# Substitutions at a nanobody interface with VapC

A methionine near the end of a helix marks the site studied here on the tRNA(fMet)-specific endonuclease VapC from Planctomycetia. Beside it lies a leucine-rich patch bordered by charged residues. All structures and effects on binding described below are calculated, and none has been measured.

Target sequence: MKFLLDTDICSANLKGHHAVCSRCAQYRGRLYASTVTVGELFTWALRSKAPPNRLADILAFLSEVTVLDLDWAVAWKFAEIRALLFDMGSPPPDMDLVNAATALVHGLTMVTHNTQV

Starting nanobody: QVKLEESGGGSVQTGGSLRLTCAASGRTDIINVMGWFRQAPGKEREFVSGIILAVGLTGYADSVKGRFTISRDNAKNTVDLQMNSLKPEDTAIYYCAAQKTLPNIRKLGNIDYWGQGTQVTVSS

Here is the predicted structure of the unmutated complex.
Amino acid sequence: MKFLLDTDICSANLKGHHAVCSRCAQYRGRLYASTVTVGELFTWALRSKAPPNRLADILAFLSEVTVLDLDWAVAWKFAEIRALLFDMGSPPPDMDLVNAATALVHGLTMVTHNTQV
Amino acid sequence: QVKLEESGGGSVQTGGSLRLTCAASGRTDIINVMGWFRQAPGKEREFVSGIILAVGLTGYADSVKGRFTISRDNAKNTVDLQMNSLKPEDTAIYYCAAQKTLPNIRKLGNIDYWGQGTQVTVSS
Repeated sequence: MKFLLDTDICSANLKGHHAVCSRCAQYRGRLYASTVTVGELFTWALRSKAPPNRLADILAFLSEVTVLDLDWAVAWKFAEIRALLFDMGSPPPDMDLVNAATALVHGLTMVTHNTQV
Repeated sequence: QVKLEESGGGSVQTGGSLRLTCAASGRTDIINVMGWFRQAPGKEREFVSGIILAVGLTGYADSVKGRFTISRDNAKNTVDLQMNSLKPEDTAIYYCAAQKTLPNIRKLGNIDYWGQGTQVTVSS
């Protein structure tokens, strides 16, 4: 089973939350993140209140994760689900759709704080 | 191949609640999108709510937003529709619907499997 991490899971791991860190270590080599998530993590490092070592910690974490680009396949899947959800009347934010499309294209399990991992 | 079976229909008064369940059986590995449509007497079948099973993303028709909640249990191959604050205009036969998994997710109107329907009646 291969997992797509969202920003909340990545930040919990970087903050040292024990249960999240233990699971990330358990699934080493099976962890994925989108470039959208990478952008959100870098935003967190570039906030004025961020400690000076946060960027280095993020880069170290990302060296253990496979980062997936928003390529043509993901863009097409994004368009498919976005069009469907518009017709359903309730599209979520576009960044969530990019992650969902990435998970669909690459056959990944999306991770939440609740019980998904 | 795939069978869809609805349950939980019935009669309630205005303001009441009902929970519909759709159980999918057979080749459920080929299903990617599930949802609910409804048909009132003398009207066309209309979309109510849908969910993309693998990722849990949902949509709702404007007429039911804030009152209905769709959810999934992928381990049980079920989709539920929690219907709250019911109105007489919600009276209809409710049909479970599923879209067959292909390389692409298809448009909302492309339904490959239908359930038999369950009656929901909301009285004044």

Numbering is sequential along each chain and follows no antibody scheme. In the starting model, the methionine, target M88, meets binder F47 and L108 and forms a backbone hydrogen bond with binder Y60. The binder's CDR2 loop covers target I81, L84, L85 and their neighbours. Each mutant is compared with the parent sequence, meaning the best design up to that point.

## CDR2 and the surface around target P92

Binder L57, in CDR2, rests against target L85 and P92, and L57G removes its side chain. The substitution is predicted to impair binding. No reliable binding geometry emerges, plausibly because glycine gives up nonpolar contact and loosens the loop.

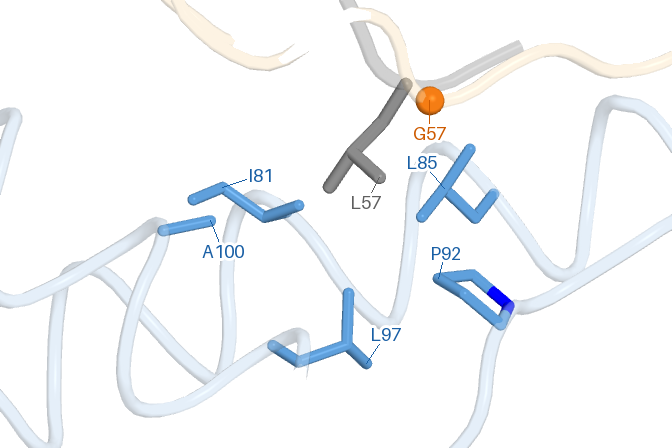
L57G near target L85 and P92, with the old side chain in gray, the new one in orange and target residues in blue. The close-ups each come from a single predicted structure, whose polar contacts are dashed; a bond that most other predictions lack is treated as absent in the text.

L57F+L102F replaces the same leucine along with CDR3 L102, which has no persistent target contact. The modelled interaction gets stronger, and this mutant becomes the parent sequence. F57 keeps target L85 and P92 and also reaches D96, L97 and A100, while F102 lies on target E80, I81 and L84.

The binder shifts, bringing its N104 and R106 to target D87 and its I105 to target M88. CDR3 loses its backbone hydrogen bonds to target K77 and E80, and binder L108 leaves target L84. The rings probably bury more nonpolar surface, although neither substitution can be credited alone.

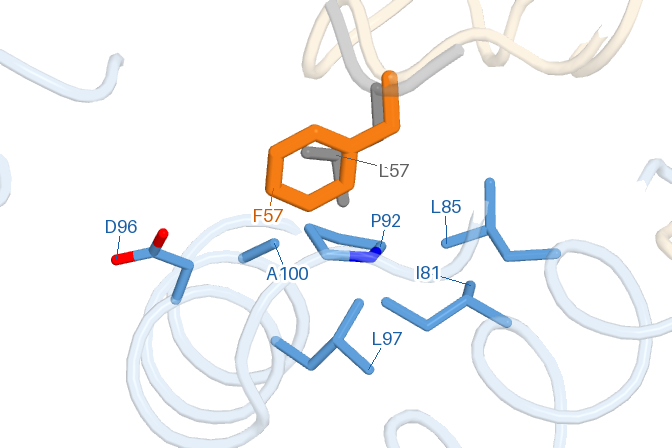
L57F among target L85, P92, D96, L97 and A100.

F57D puts a carboxylate in place of the ring that now spans target L85, P92, D96, L97 and A100. This mutant is expected to be a much weaker binder and cannot be placed with confidence. Like glycine, aspartate forfeits hydrophobic packing, and it may also be repelled by target D96.

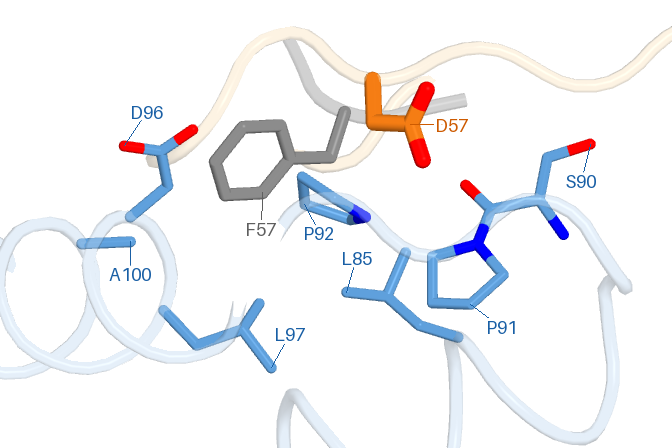
F57D beside target L85, P92, D96 and L97.

## Along the target helix from K77 to M88

In CDR1, V33T adds polarity to a side chain that contacts target L84. Predicted binding is essentially unchanged, and the parent sequence keeps valine. Threonine still meets L84, presumably because its branched shape resembles that of valine.

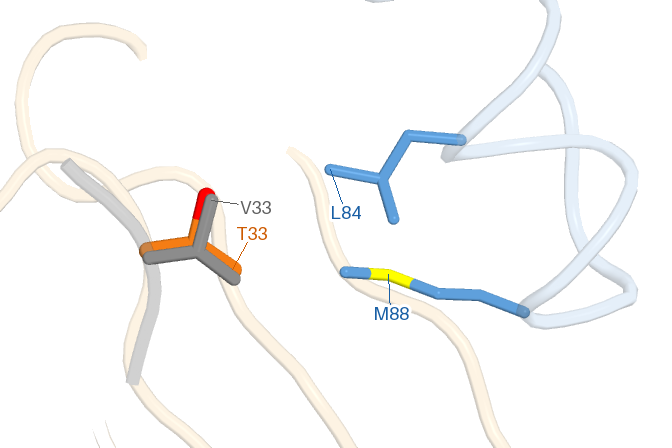
V33T with target L84 and M88.

CDR3 N104 sits against target D87, and N104K offers that aspartate a positive charge. The substitution is predicted to destabilize the complex greatly. With no dependable model of the bound mutant, the cause is uncertain, but lysine may be too long for the space asparagine occupies.

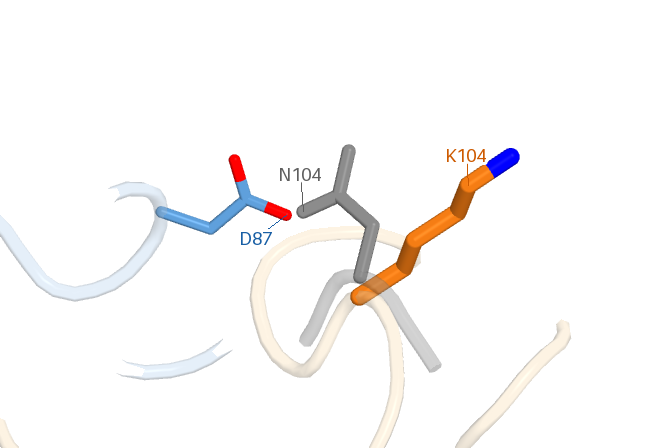
N104K next to target D87.

F102K+R106V alters two CDR3 residues: F102 covers target E80, I81 and L84, and R106 hydrogen-bonds to the backbone of target D87. The modelled interaction gets far weaker, leaving no well-defined complex. Lysine probably suits the nonpolar part of the helix poorly, and a valine side chain cannot donate a hydrogen bond. Either loss could dominate.

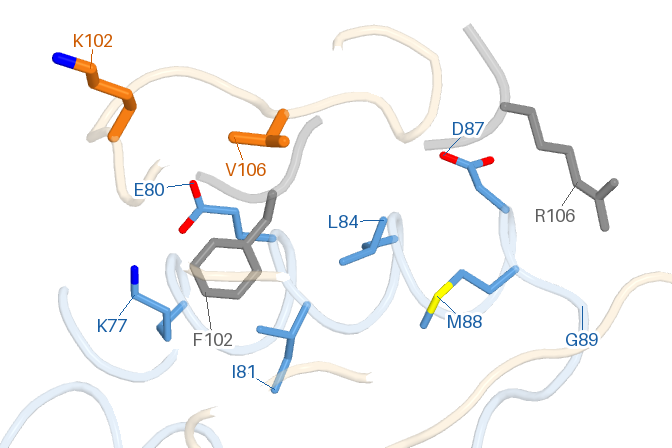
F102K+R106V overlaid on the parent's pose, with target E80, I81, L84 and D87.

G50A+I52R changes CDR2 where G50 grazes target M88 and I52 nestles among target I81, L84 and L85. A much weaker binder is expected, and its orientation is unresolved. Burying arginine's charge among aliphatic side chains is a likely cost, though the alanine may contribute too.

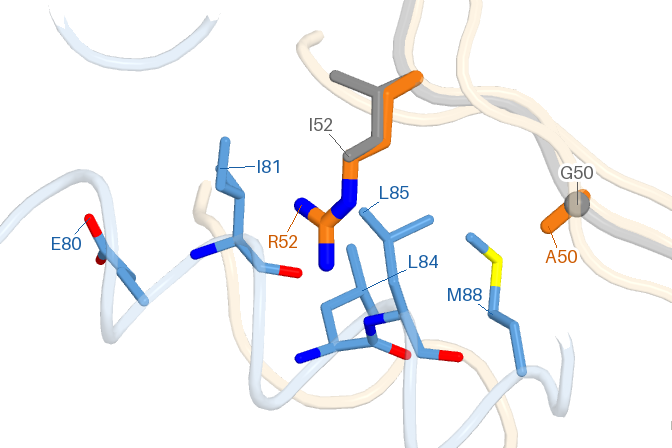
G50A+I52R overlaid on the parent's pose, with target I81, L84, L85 and M88.

## Loop positions with little direct contact

I31L moves the branch point of a CDR1 side chain that has no lasting contact with the target. It is predicted to improve binding and is carried forward. Leucine makes no lasting contact either, so the contacts do not explain the gain.

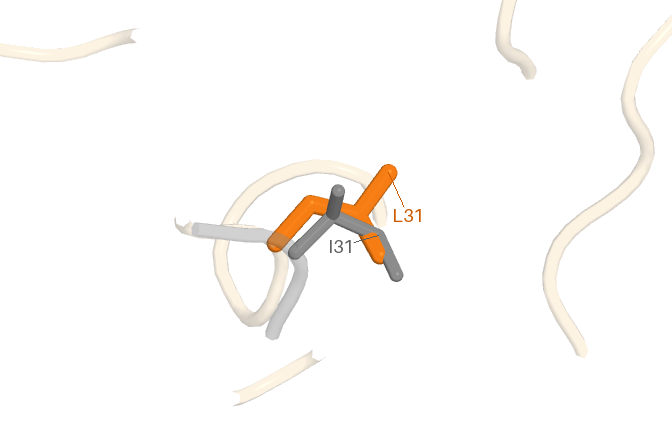
I31L, with no target residue near enough to draw.

CDR2 G59 lightly brushes target M88 and S90, and G59I gives it a branched side chain. The prediction is a severely destabilized complex, with no trustworthy placement of the binder. There may be too little room here, next to the backbone hydrogen bond between binder Y60 and target M88.

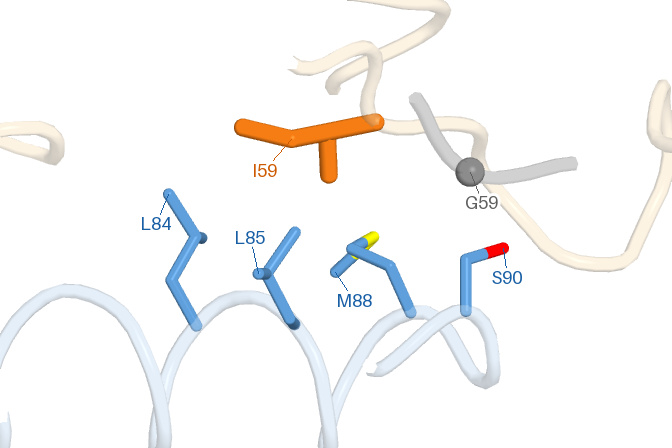
G59I near target L84, L85, M88 and S90.

A54G removes a methyl group from a CDR2 residue in marginal contact with target L104. The modelled interaction gets stronger, and the substitution joins the parent sequence. G54 remains marginal, but neighbouring V55 regains a contact with L104 that it had in the starting design. Glycine may let the loop settle more closely.

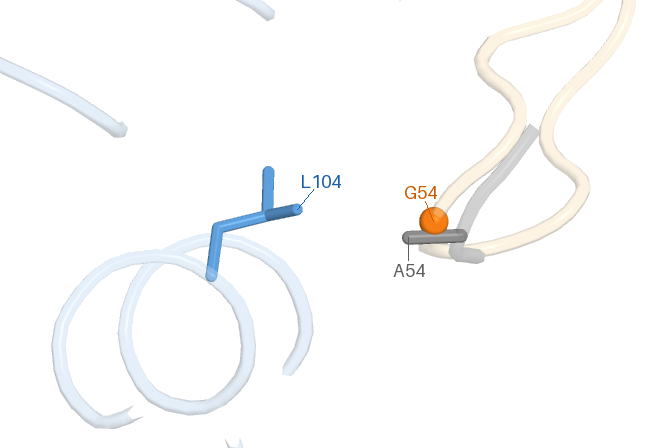
A54G beside target L104.

In CDR3, P103G replaces a proline that only skims target L84. This is predicted to stabilize the complex and is retained. The contacts stay the same and offer no explanation, though releasing proline's backbone constraint might ease the fit of adjacent binder F102.

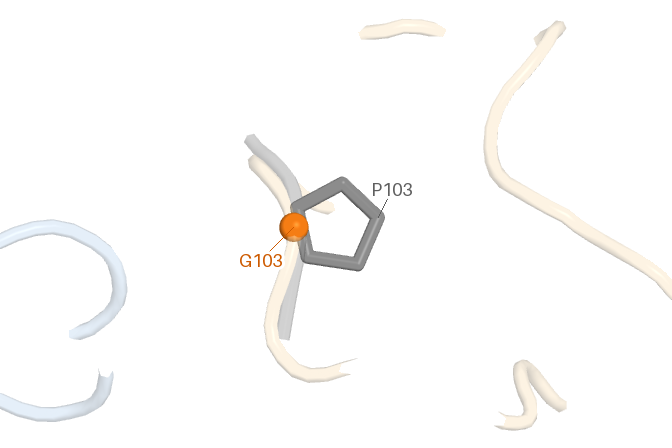
P103G, with no target residue within drawing range.

## The surroundings of target M88

G59W puts the largest side chain where glycine now makes only glancing contact with target M88. Binding is predicted to be strongly impaired. Tryptophan reaches target L84, L85 and M88, and binder N104 and R106 also meet M88. However, binder V33 loses L84, F47 loses M88, and the Y60 backbone hydrogen bond disappears. Together with G59I, this suggests that bulk here disrupts a close fit that added contacts cannot replace.

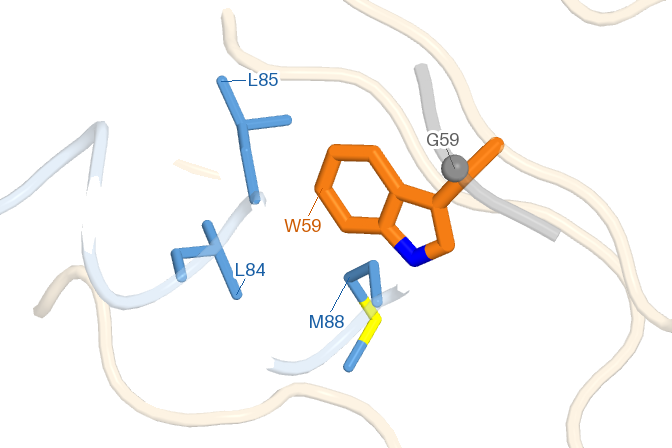
G59W with target L84, L85 and M88.

T58L makes a CDR2 residue at the fringe of target L85 and M88 more hydrophobic. The mutant is expected to be a weaker binder. Leucine stays just as peripheral, so the contacts leave the loss unexplained. Threonine may better support the local backbone.

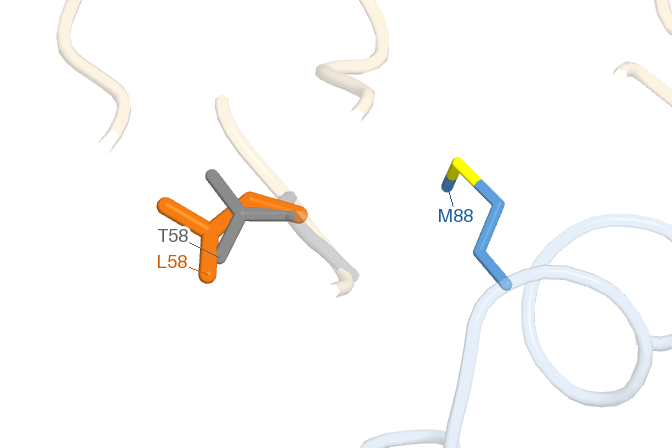
T58L near target M88.

G50Y adds an aromatic ring where binder G50 scarcely reaches target M88. Here the modelled interaction gets weaker. Binder Y50 and R106 gain contact with M88, and F57 with target I81, but V33 loses target L84, I52 loses I81 and F57 loses D96. The ring appears to fit only by disturbing the surrounding packing.

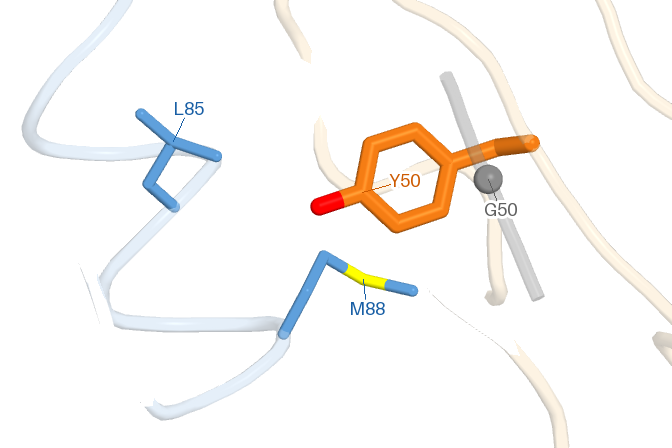
G50Y beside target L85 and M88.

G50N places a smaller, polar side chain on the same glycine at the edge of target M88. It is predicted to destabilize the complex severely, and no convincing bound arrangement is found. Both substitutions may crowd this space, with asparagine also burying an amide and lacking tyrosine's compensating nonpolar contact.

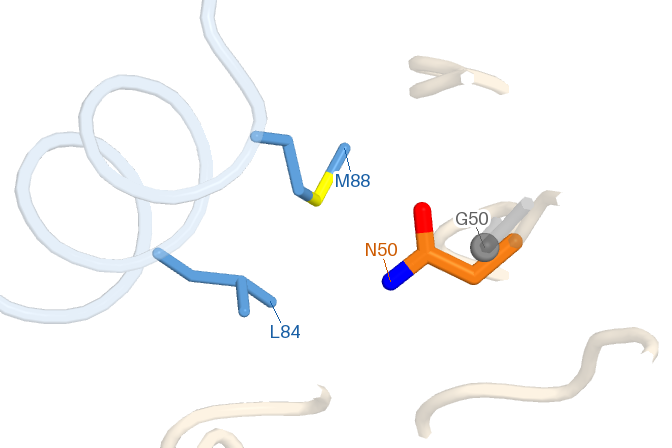
G50N beside target L84 and M88.

## The CDR2 turn and CDR3 near target K77

G56V+F102Y changes a CDR2 glycine with no stable target contact and adds a hydroxyl to the CDR3 ring, which by now touches target K77, E80, I81, L84 and L104. The pair is predicted to impair binding. V56 remains without a stable partner, and Y102 keeps the ring's contacts except L104. The hydroxyl may be unwelcome near that leucine, or valine may strain the turn, and this mutant cannot distinguish the two.

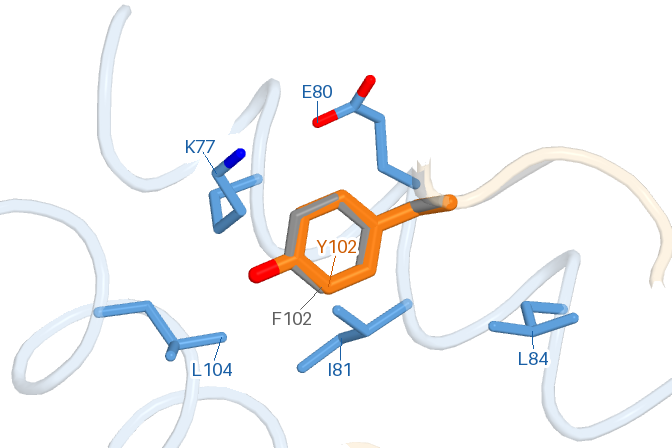
F102Y among target K77, E80, I81, L84 and L104.

## The interface as a whole

The best design carries I31L+A54G+L57F+L102F+P103G. It is expected to be a much stronger binder than the starting nanobody, and its interface is predicted with moderate confidence.

Final nanobody: QVKLEESGGGSVQTGGSLRLTCAASGRTDILNVMGWFRQAPGKEREFVSGIILGVGFTGYADSVKGRFTISRDNAKNTVDLQMNSLKPEDTAIYYCAAQKTFGNIRKLGNIDYWGQGTQVTVSS

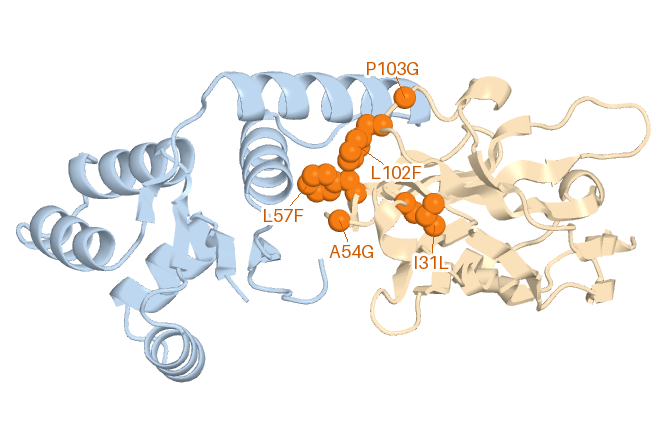
The final complex, with the target in pale blue, the binder in pale orange and side chains that differ from the start as orange spheres.

The predictions favor broad nonpolar coverage of this target. Phenylalanines at binder positions 57 and 102, introduced together, cover the surface around target P92 and the helix around target I81 and L84. Aliphatic binder I52 and V55 complete the patch, and position 33 accepts valine or threonine. Target M88 is held by binder F47, I105 and the Y60 backbone, while target D87 meets a compact asparagine at binder 104 and a hydrogen-bonding arginine at 106.

Elsewhere in the binder, the models prefer glycine at 50 and 59, where space seems tight, and at 54 and 103, where backbone freedom may help. They also favor leucine at 31 and threonine at 58, for reasons the contacts do not reveal. They argue against charges facing the hydrophobic patch, lysine at 104, and bulk near target M88 that gains new contacts at the expense of existing ones.